Q: How does a small protein cover a helical surface where leucines, a valine and a tryptophan lie among charged side chains? That is the problem posed by this site on a HEPN domain-containing protein from Micrococcaceae.

The target is: MINILRSSSPWGDSSVVQSGIALEALGYLIDVNKNDGTSLNRRKQMNFKPGLRVILADMKIHPLVDVDDWIERADAAYMSAKHPDRAALDSLEVLNTLRENLLVLRFWVALELGAKPKSLMAGLETDRLGSEFVPVE

The starting minibinder, of 86 residues, is: SSERLERVLRRILRRLSSFGSADLSPEERRRFVEDFRRRYREAGGEVSPLLEREIRRLARQPISLLFRSDVVLDLFIEFLVAIERE

Folding the sequences together gives this model.
């Protein structure tokens, strides 16, 4: 059984950067392969926030409570982690954002591997009951 | 089962084919295969010659860029091992 919310809890700038890089690349690949690059900027690059919207649109379902809030927090956390001379973000907010980044990535991968949407949503409810992280609702 | 795992991997390759080649160099592809083999066994999976062949094919697809992230690679392997055990 795959437990989406049971990943190890070490978090910090490195984990946020790794998940951000994955999200950035995924948004690009989805757009180029499925949408003919319509969300790329004039330089044929994917900006971070549009890329997150591309990912969510491709999934049909998602594990997030507030998509727009997540997009803003994920962008802020990624930019803060990449530029350490900026003001530090609250540690709990960074942890919740990392959890949400990982949930989106897990959902996308599972759907591509053929997981049923109903099974993913049911698993999310079960994991929320056992998780030490703040749930995304 | 190994047969279900192979079908899933082949489906992914078909769905995610793109124009152009993957950006990984031959050396990066070798490292991806070696890292995959190691992590797959650590997760409790069995690396068959057919699984290795499909992973080598995957390394030539643009989707393999995601696997530069250890987070994504570990997620992918976790799901594949779960499918194998089904």
């Amino acid at each position: 059984m795959i437990n989406i919310l049971r990943s190890s809890s070490p978090w910090g700038d490195s984990s946020v950067v790794q998940s951000g890089i994955a999200l950035e690349a995924l948004g690009y690949l989805i757009d180029v392969n499925k949408n003919d690059g319509t969300s790329l900027n004039r330089r044929k690059q994917m900006n971070f926030k549009p890329g997150l919207r591309v990912i969510l649109a491709d999934m049909k379902i998602h594990p997030l409570v507030d998509v727009d809030d997540w997009i803003e927090r994920a962008d802020a956390a990624y930019m803060s982690a990449k530029h350490p001379d900026r003001a530090a973000l609250d540690s709990l907010e960074v942890l919740n954002t990392l959890r949400e980044n990982l949930l989106v990535l897990r959902f996308w991968v599972a759907l591509e591997l053929g997981a049923k949407p109903k099974s993913l949503m049911a698993g999310l409810e079960t994991d929320r009951l056992g998780s030490e992280f703040v749930p995304v609702e | 089962s190994s047969e279900r795992l192979e079908r899933v991997l082949r489906r992914i390759l078909r769905r995610l084919s793109s124009f152009g080649s993957a950006d990984l160099s031959p050396e990066e592809r070798r490292r991806f295969v070696e890292d995959f083999r190691r992590r797959y066994r650590e997760a409790g999976g069995e690396v068959s010659p057919l699984l290795e062949r499909e992973i080598r094919r995957l390394a030539r697809q643009p989707i393999s860029l995601l696997f530069r992230s250890d987070v994504v690679l570990d997620l992918f392997i976790e799901f594949l091992v779960a499918i194998e055990r089904e």

A: It has to shield nonpolar surface from water while leaving charges solvated or paired. Every structure and binding effect discussed here is computed, not measured. Each candidate carries substitutions in the binder and is compared with the running best.

Q: What does I63→L do?

A: I63, in a binder loop, rests against target W108. The substitution is predicted to be neutral, so the starting design stays. Leucine reaches the same tryptophan, suggesting that either isomer serves, although binder R15 loses its hydrogen bond to the backbone of target E112.

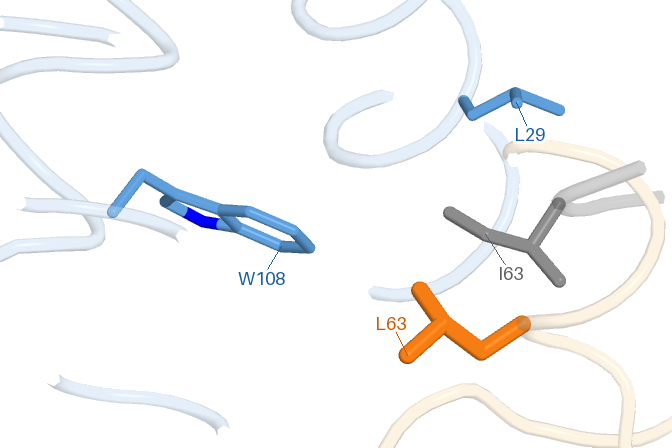
I63→L near target L29 and W108, with the old side chain gray, the new one orange and target residues blue. These views use one predicted model apiece and draw its polar contacts as dashes; only those that persist from model to model count as bonds in the text.

Q: And S17→G, in helix 1?

A: S17 has no lasting contact with the target. The candidate is about level by the score and is not kept. Glycine makes no contact either, and the same R15 hydrogen bond disappears, again at no apparent cost.

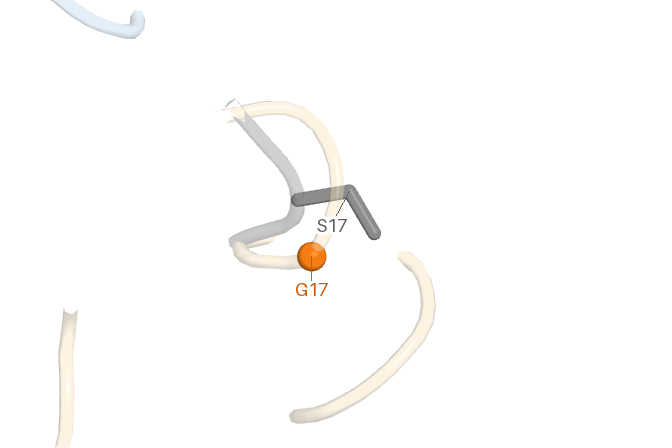
S17→G, with no target residue near enough to draw.

Q: What about F79→Q?

A: F79, in helix 4, lies against target R106, V109, A110 and L113. The predicted effect is strongly positive, and this becomes the running best. Of those partners, glutamine retains only L113. The binder shifts, bringing its V71 onto target A22 and its L75 onto target V109, while its L66 leaves target A25 and L26. A polar tip may suit this spot better than a wholly nonpolar ring, allowing the helix to settle differently.

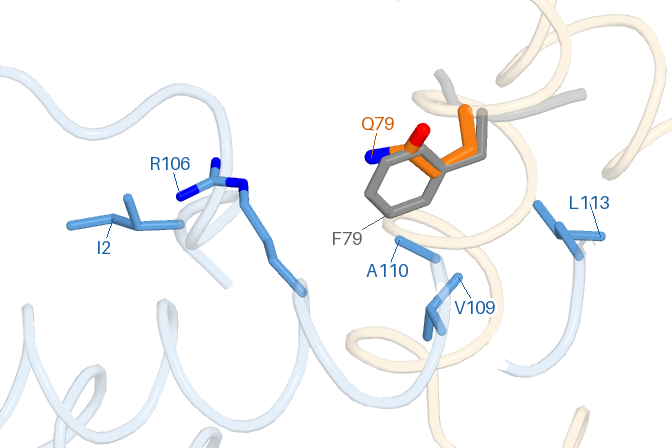
F79→Q with target R106, V109, A110 and L113.

Q: Suppose A22→P and V72→L come together?

A: Binder A22 is a loop residue without a steady partner, and V72 in helix 4 only grazes the target's A22. The pair is computed to be unfavorable and is dropped. L72 meets that alanine more fully, but the binder moves, and its F19 loses target I30, N33 and K34. Binder R15 also approaches the like charge of target K34. These changes could explain the decline, though neither substitution can be blamed individually.

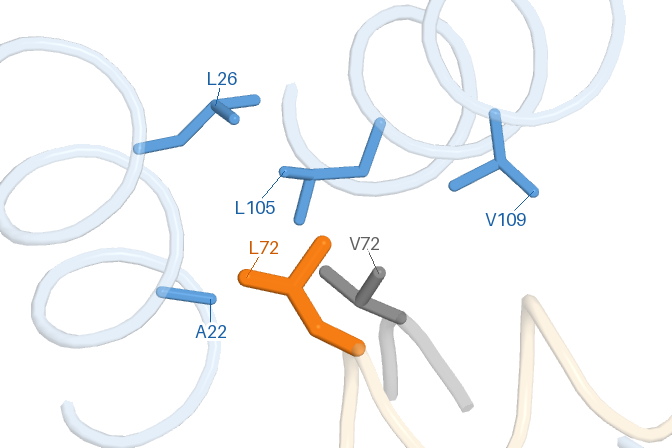
V72→L with target A22, L26, L105 and V109.

Q: How does I12→A fare?

A: I12, in helix 1, touches target L113. The substitution is predicted to be beneficial and joins Q79 in the running best. Alanine still reaches L113, while binder L75 loses target V109. A methyl group seems sufficient here, and alanine favors helices, but the contacts alone do not explain the gain.

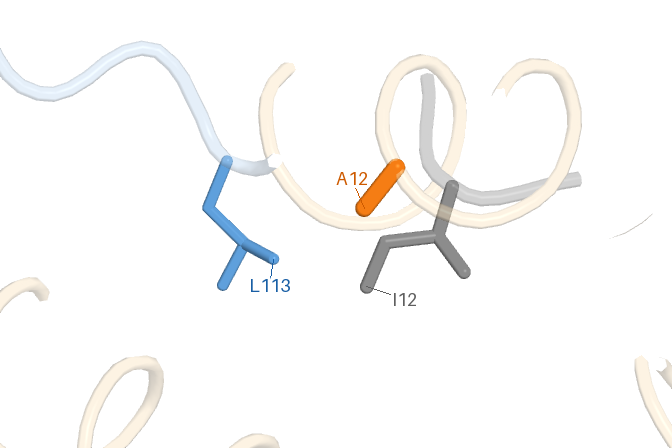
I12→A beside target L113.

Q: What happens with V71→F?

A: V71, in helix 4, sits against target Q18 and A22. This candidate is far inferior by the score and is set aside. The ring contacts target I4, Q18 and S19, the binder is displaced, and its Q79 loses a contact with target A110 present in the running best. Accommodating the ring probably disturbs the fit farther along the helix.

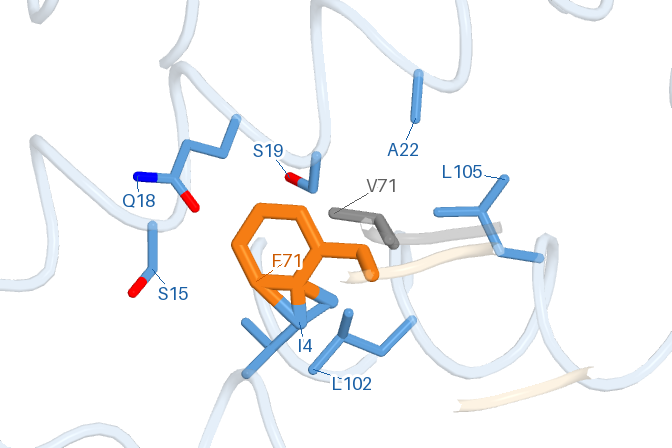
V71→F among target I4, Q18, S19 and A22.

Q: And V71→F combined with L75→V?

A: V71 touches target Q18 and A22, while L75, a turn along, touches target L105 and R106. The predicted effect is strongly negative, and neither is kept. In a shifted arrangement, F71 meets target W11, Q18, S19, L102 and L105, and V75 meets target R106 and V109. A smaller neighbor apparently fails to offset the ring, which is already costly alone.

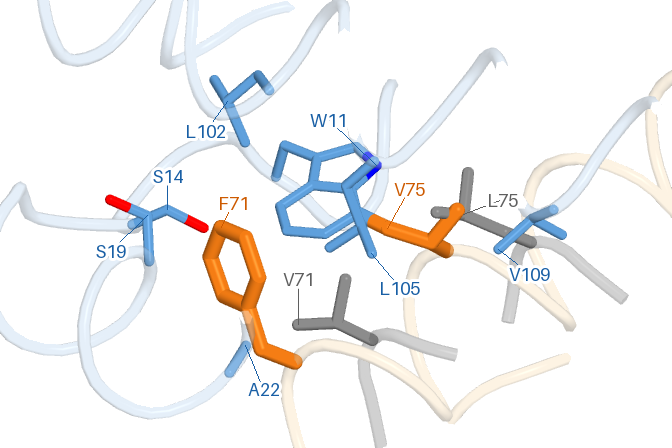
V71→F and L75→V with target W11, S19, L102, L105 and V109.

Q: What does L75→E do?

A: It puts a charge in place of the leucine lying against target L105 and R106. This is computed to be highly unfavorable, so leucine stays. E75 forms a salt bridge with target R106 and touches V109, but the binder moves, its E78 loses the existing bridge to that arginine, and its V71 leaves target A22. The likely trouble is that one ion pair merely replaces another, while a carboxylate must shed water near nonpolar residues.

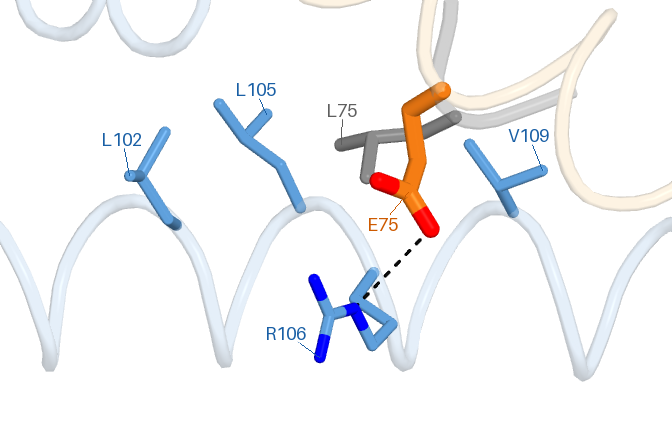
L75→E with target L102, L105, R106 and V109.

Q: What about Q79→L?

A: In the running best, Q79 contacts target A110 and L113. The substitution is predicted to be strongly deleterious and is discarded. Leucine adds target I2 and V109, yet the binder repositions, separating its L65 from target L29 and breaking the bridge from its E78 to target R106. As with phenylalanine, a purely hydrophobic side chain here may draw the binder into a poorer overall fit.

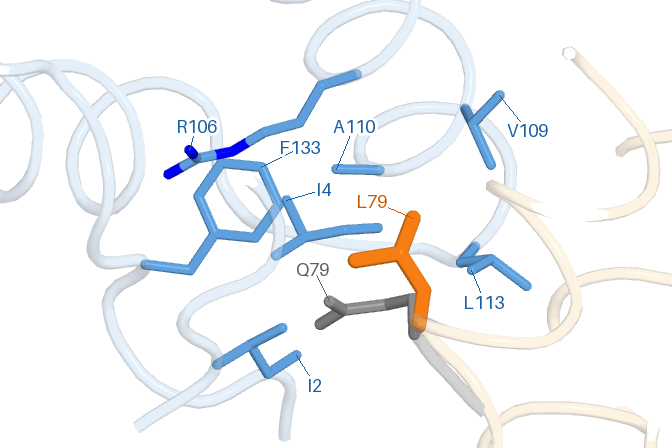
Q79→L with target I2, V109, A110 and L113, the old binder overlaid on the new pose.

Q: And V8→A?

A: V8, in helix 1, leans on target L113. The predicted effect is neutral, and valine is retained. Alanine has no steady target contact, while binder L75 regains target V109. The valine's contact therefore looks dispensable.

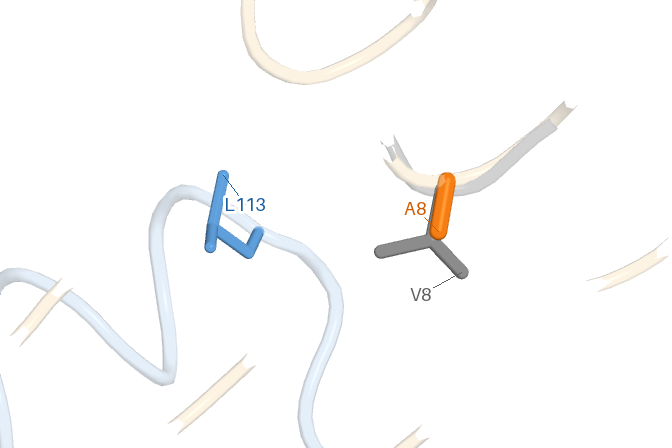
V8→A near target L113.

Q: How do S64→P and L75→I fare together?

A: S64 is in a loop with no steady target partner, and L75 touches target L105 and R106. The candidate is superior by the score, and both substitutions enter the running best. I75 keeps those contacts and adds target V109, which binder F76 and Q79 now also reach. Q79 gains a hydrogen bond to the backbone of target R106. Isoleucine's branching may fit more snugly, and P64, still without a partner, may stiffen the loop, but their contributions cannot be separated.

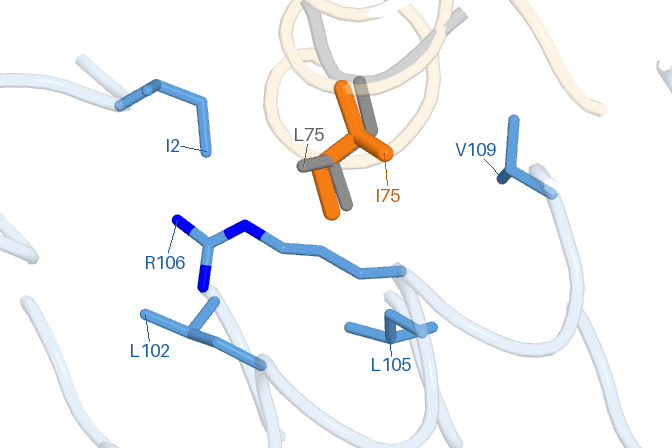
L75→I with target L105, R106 and V109.

Q: What does V71→L do on that background?

A: V71 still rests on target Q18 and A22. The substitution is predicted to be neutral and is not adopted. Leucine spreads across target I4, S19, A22, L102 and L105, while binder V8 loses target L113. There seems to be room for a larger aliphatic group, but no net reward.

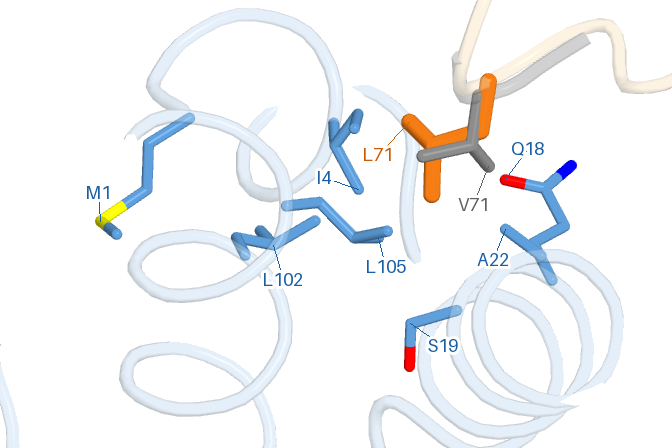
V71→L among target I4, S19, A22, L102 and L105.

Q: And V71→W?

A: This replaces the same valine against target Q18 and A22. The predicted effect is negative, so valine remains. Tryptophan touches target I4, Q18 and L102 but misses A22. Phenylalanine misses it too, whereas valine and leucine reach it, suggesting that aromatic rings cannot nestle against this part of the target helix.

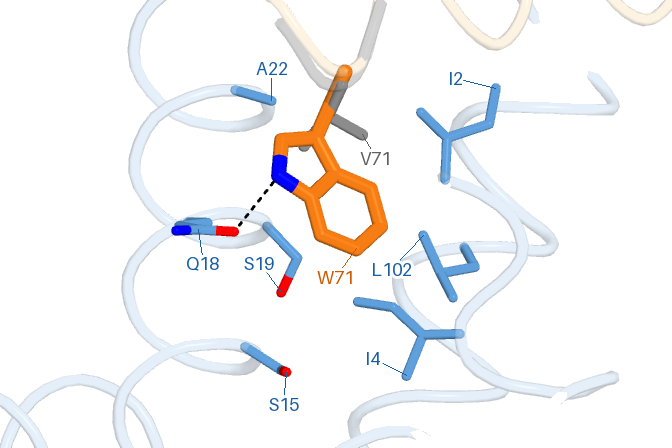
V71→W with target I4, Q18, A22 and L102.

Q: What comes of E78→R?

A: E78, in helix 4, forms salt bridges with target R6 and R106. The charge reversal is about even by the score, and glutamate stays. Arginine has no steady contact with the target. Perhaps the bridges are exposed enough that water competes well for the charges, leaving them little net value.

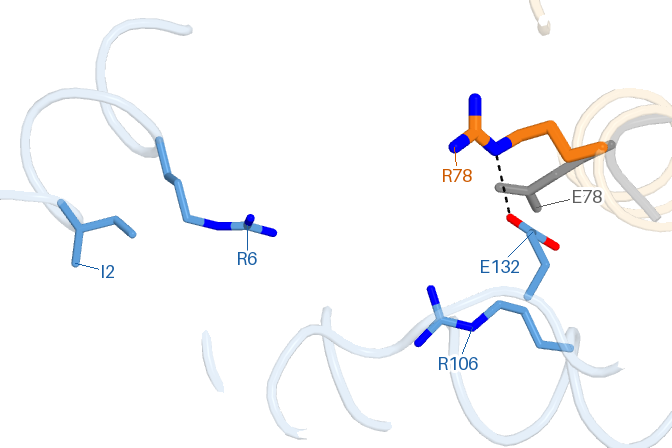
E78→R near target R6, R106 and E132.

Q: What about E42→T with Q79→Y?

A: E42, in helix 2, just brushes target N3. Q79 touches target V109, A110 and L113 and hydrogen bonds to the backbone at R106 and A110. The pair is computed to be neutral and is not carried forward. T42 has no steady partner, and Y79 keeps target A110 and L113 without the hydrogen bonds. Tyrosine's polar tip might make it acceptable, though the accompanying substitution leaves that uncertain.

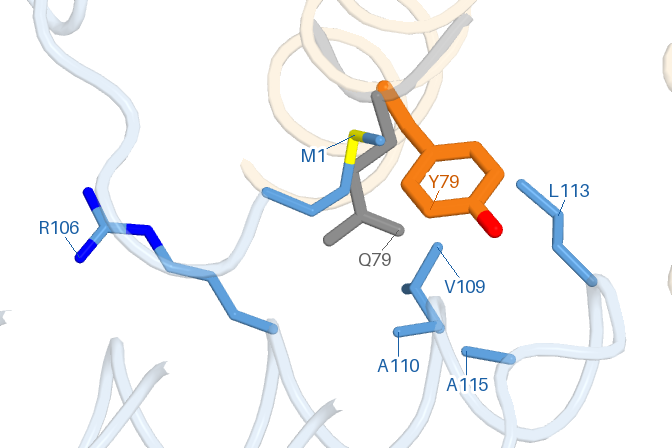
Q79→Y with target R106, V109, A110 and L113.

Q: And D70→P?

A: D70, in helix 4, makes no persistent target contact. The predicted effect is neutral, leaving the running best unchanged. Proline makes none either. It often disrupts helices, but is probably tolerated here because it lies near the start of one.

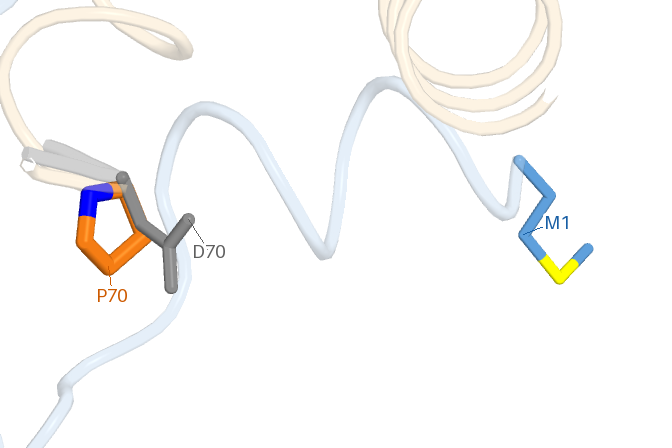
D70→P near target M1.

Q: What does F76→E do?

A: F76, in helix 4, covers target V109 and L113. The candidate is far inferior by the score and is rejected. Glutamate only skims those residues. Binder L16 also loses target E112, and Q79 loses its hydrogen bond to target R106. A carboxylate is presumably a poor replacement for a ring shielding this hydrophobic patch.

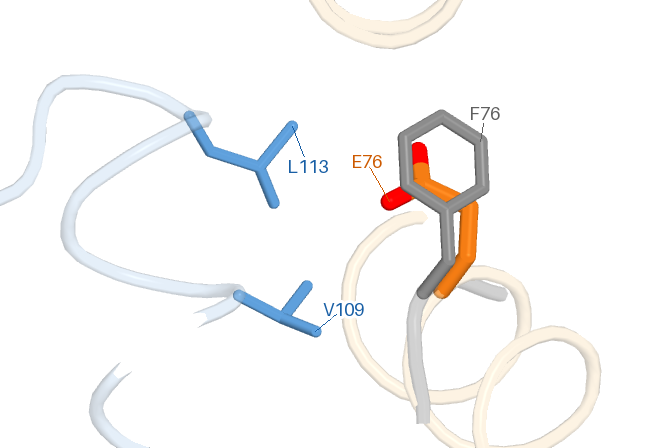
F76→E beside target V109 and L113.

Q: How about L80→K?

A: L80, in helix 4, has only a glancing contact with target L113. The substitution is predicted to be strongly deleterious, so leucine stays. Lysine finds no steady target partner, and target L113 gains binder I83 while losing V8. These small changes do not explain so large an effect. The leucine may instead support the binder's own hydrophobic core.

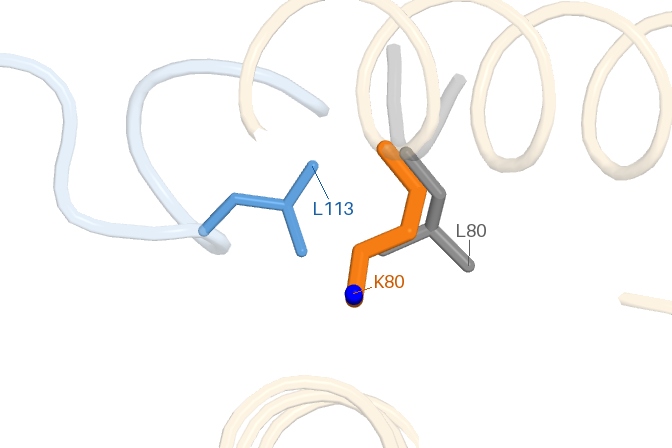
L80→K near target L113.

Q: Which design is best overall?

A: The one carrying I12→A, S64→P, L75→I and F79→Q. It is far superior to the start by the score, and its interface is predicted with confidence.

Its sequence is: SSERLERVLRRALRRLSSFGSADLSPEERRRFVEDFRRRYREAGGEVSPLLEREIRRLARQPIPLLFRSDVVLDIFIEQLVAIERE

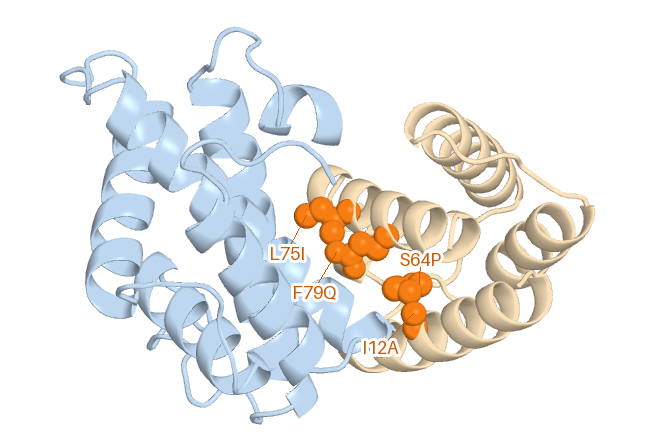
The whole final complex, with the target pale blue, the binder pale orange and side chains that differ from the start as orange spheres.

Q: What does this target want from a binder?

A: The predictions favor nonpolar cover over target L105, V109 and L113, supplied by binder I75 and F76, with a small A12 alongside. They favor an aliphatic residue, valine or leucine, at binder position 71, and glutamine at 79, where it can reach the target's backbone. Binder L16, F19, L65 and L66 cover the neighboring patch around target L29 and W108 in the model, though no candidate tests them.

The predictions disfavor aromatic rings at binder position 71, phenylalanine or leucine at 79, glutamate at 75 or 76, and lysine at 80. The salt bridges of binder E78 appear optional. Overall, they favor side chains that let the whole interface sit well over those that simply touch more of the target.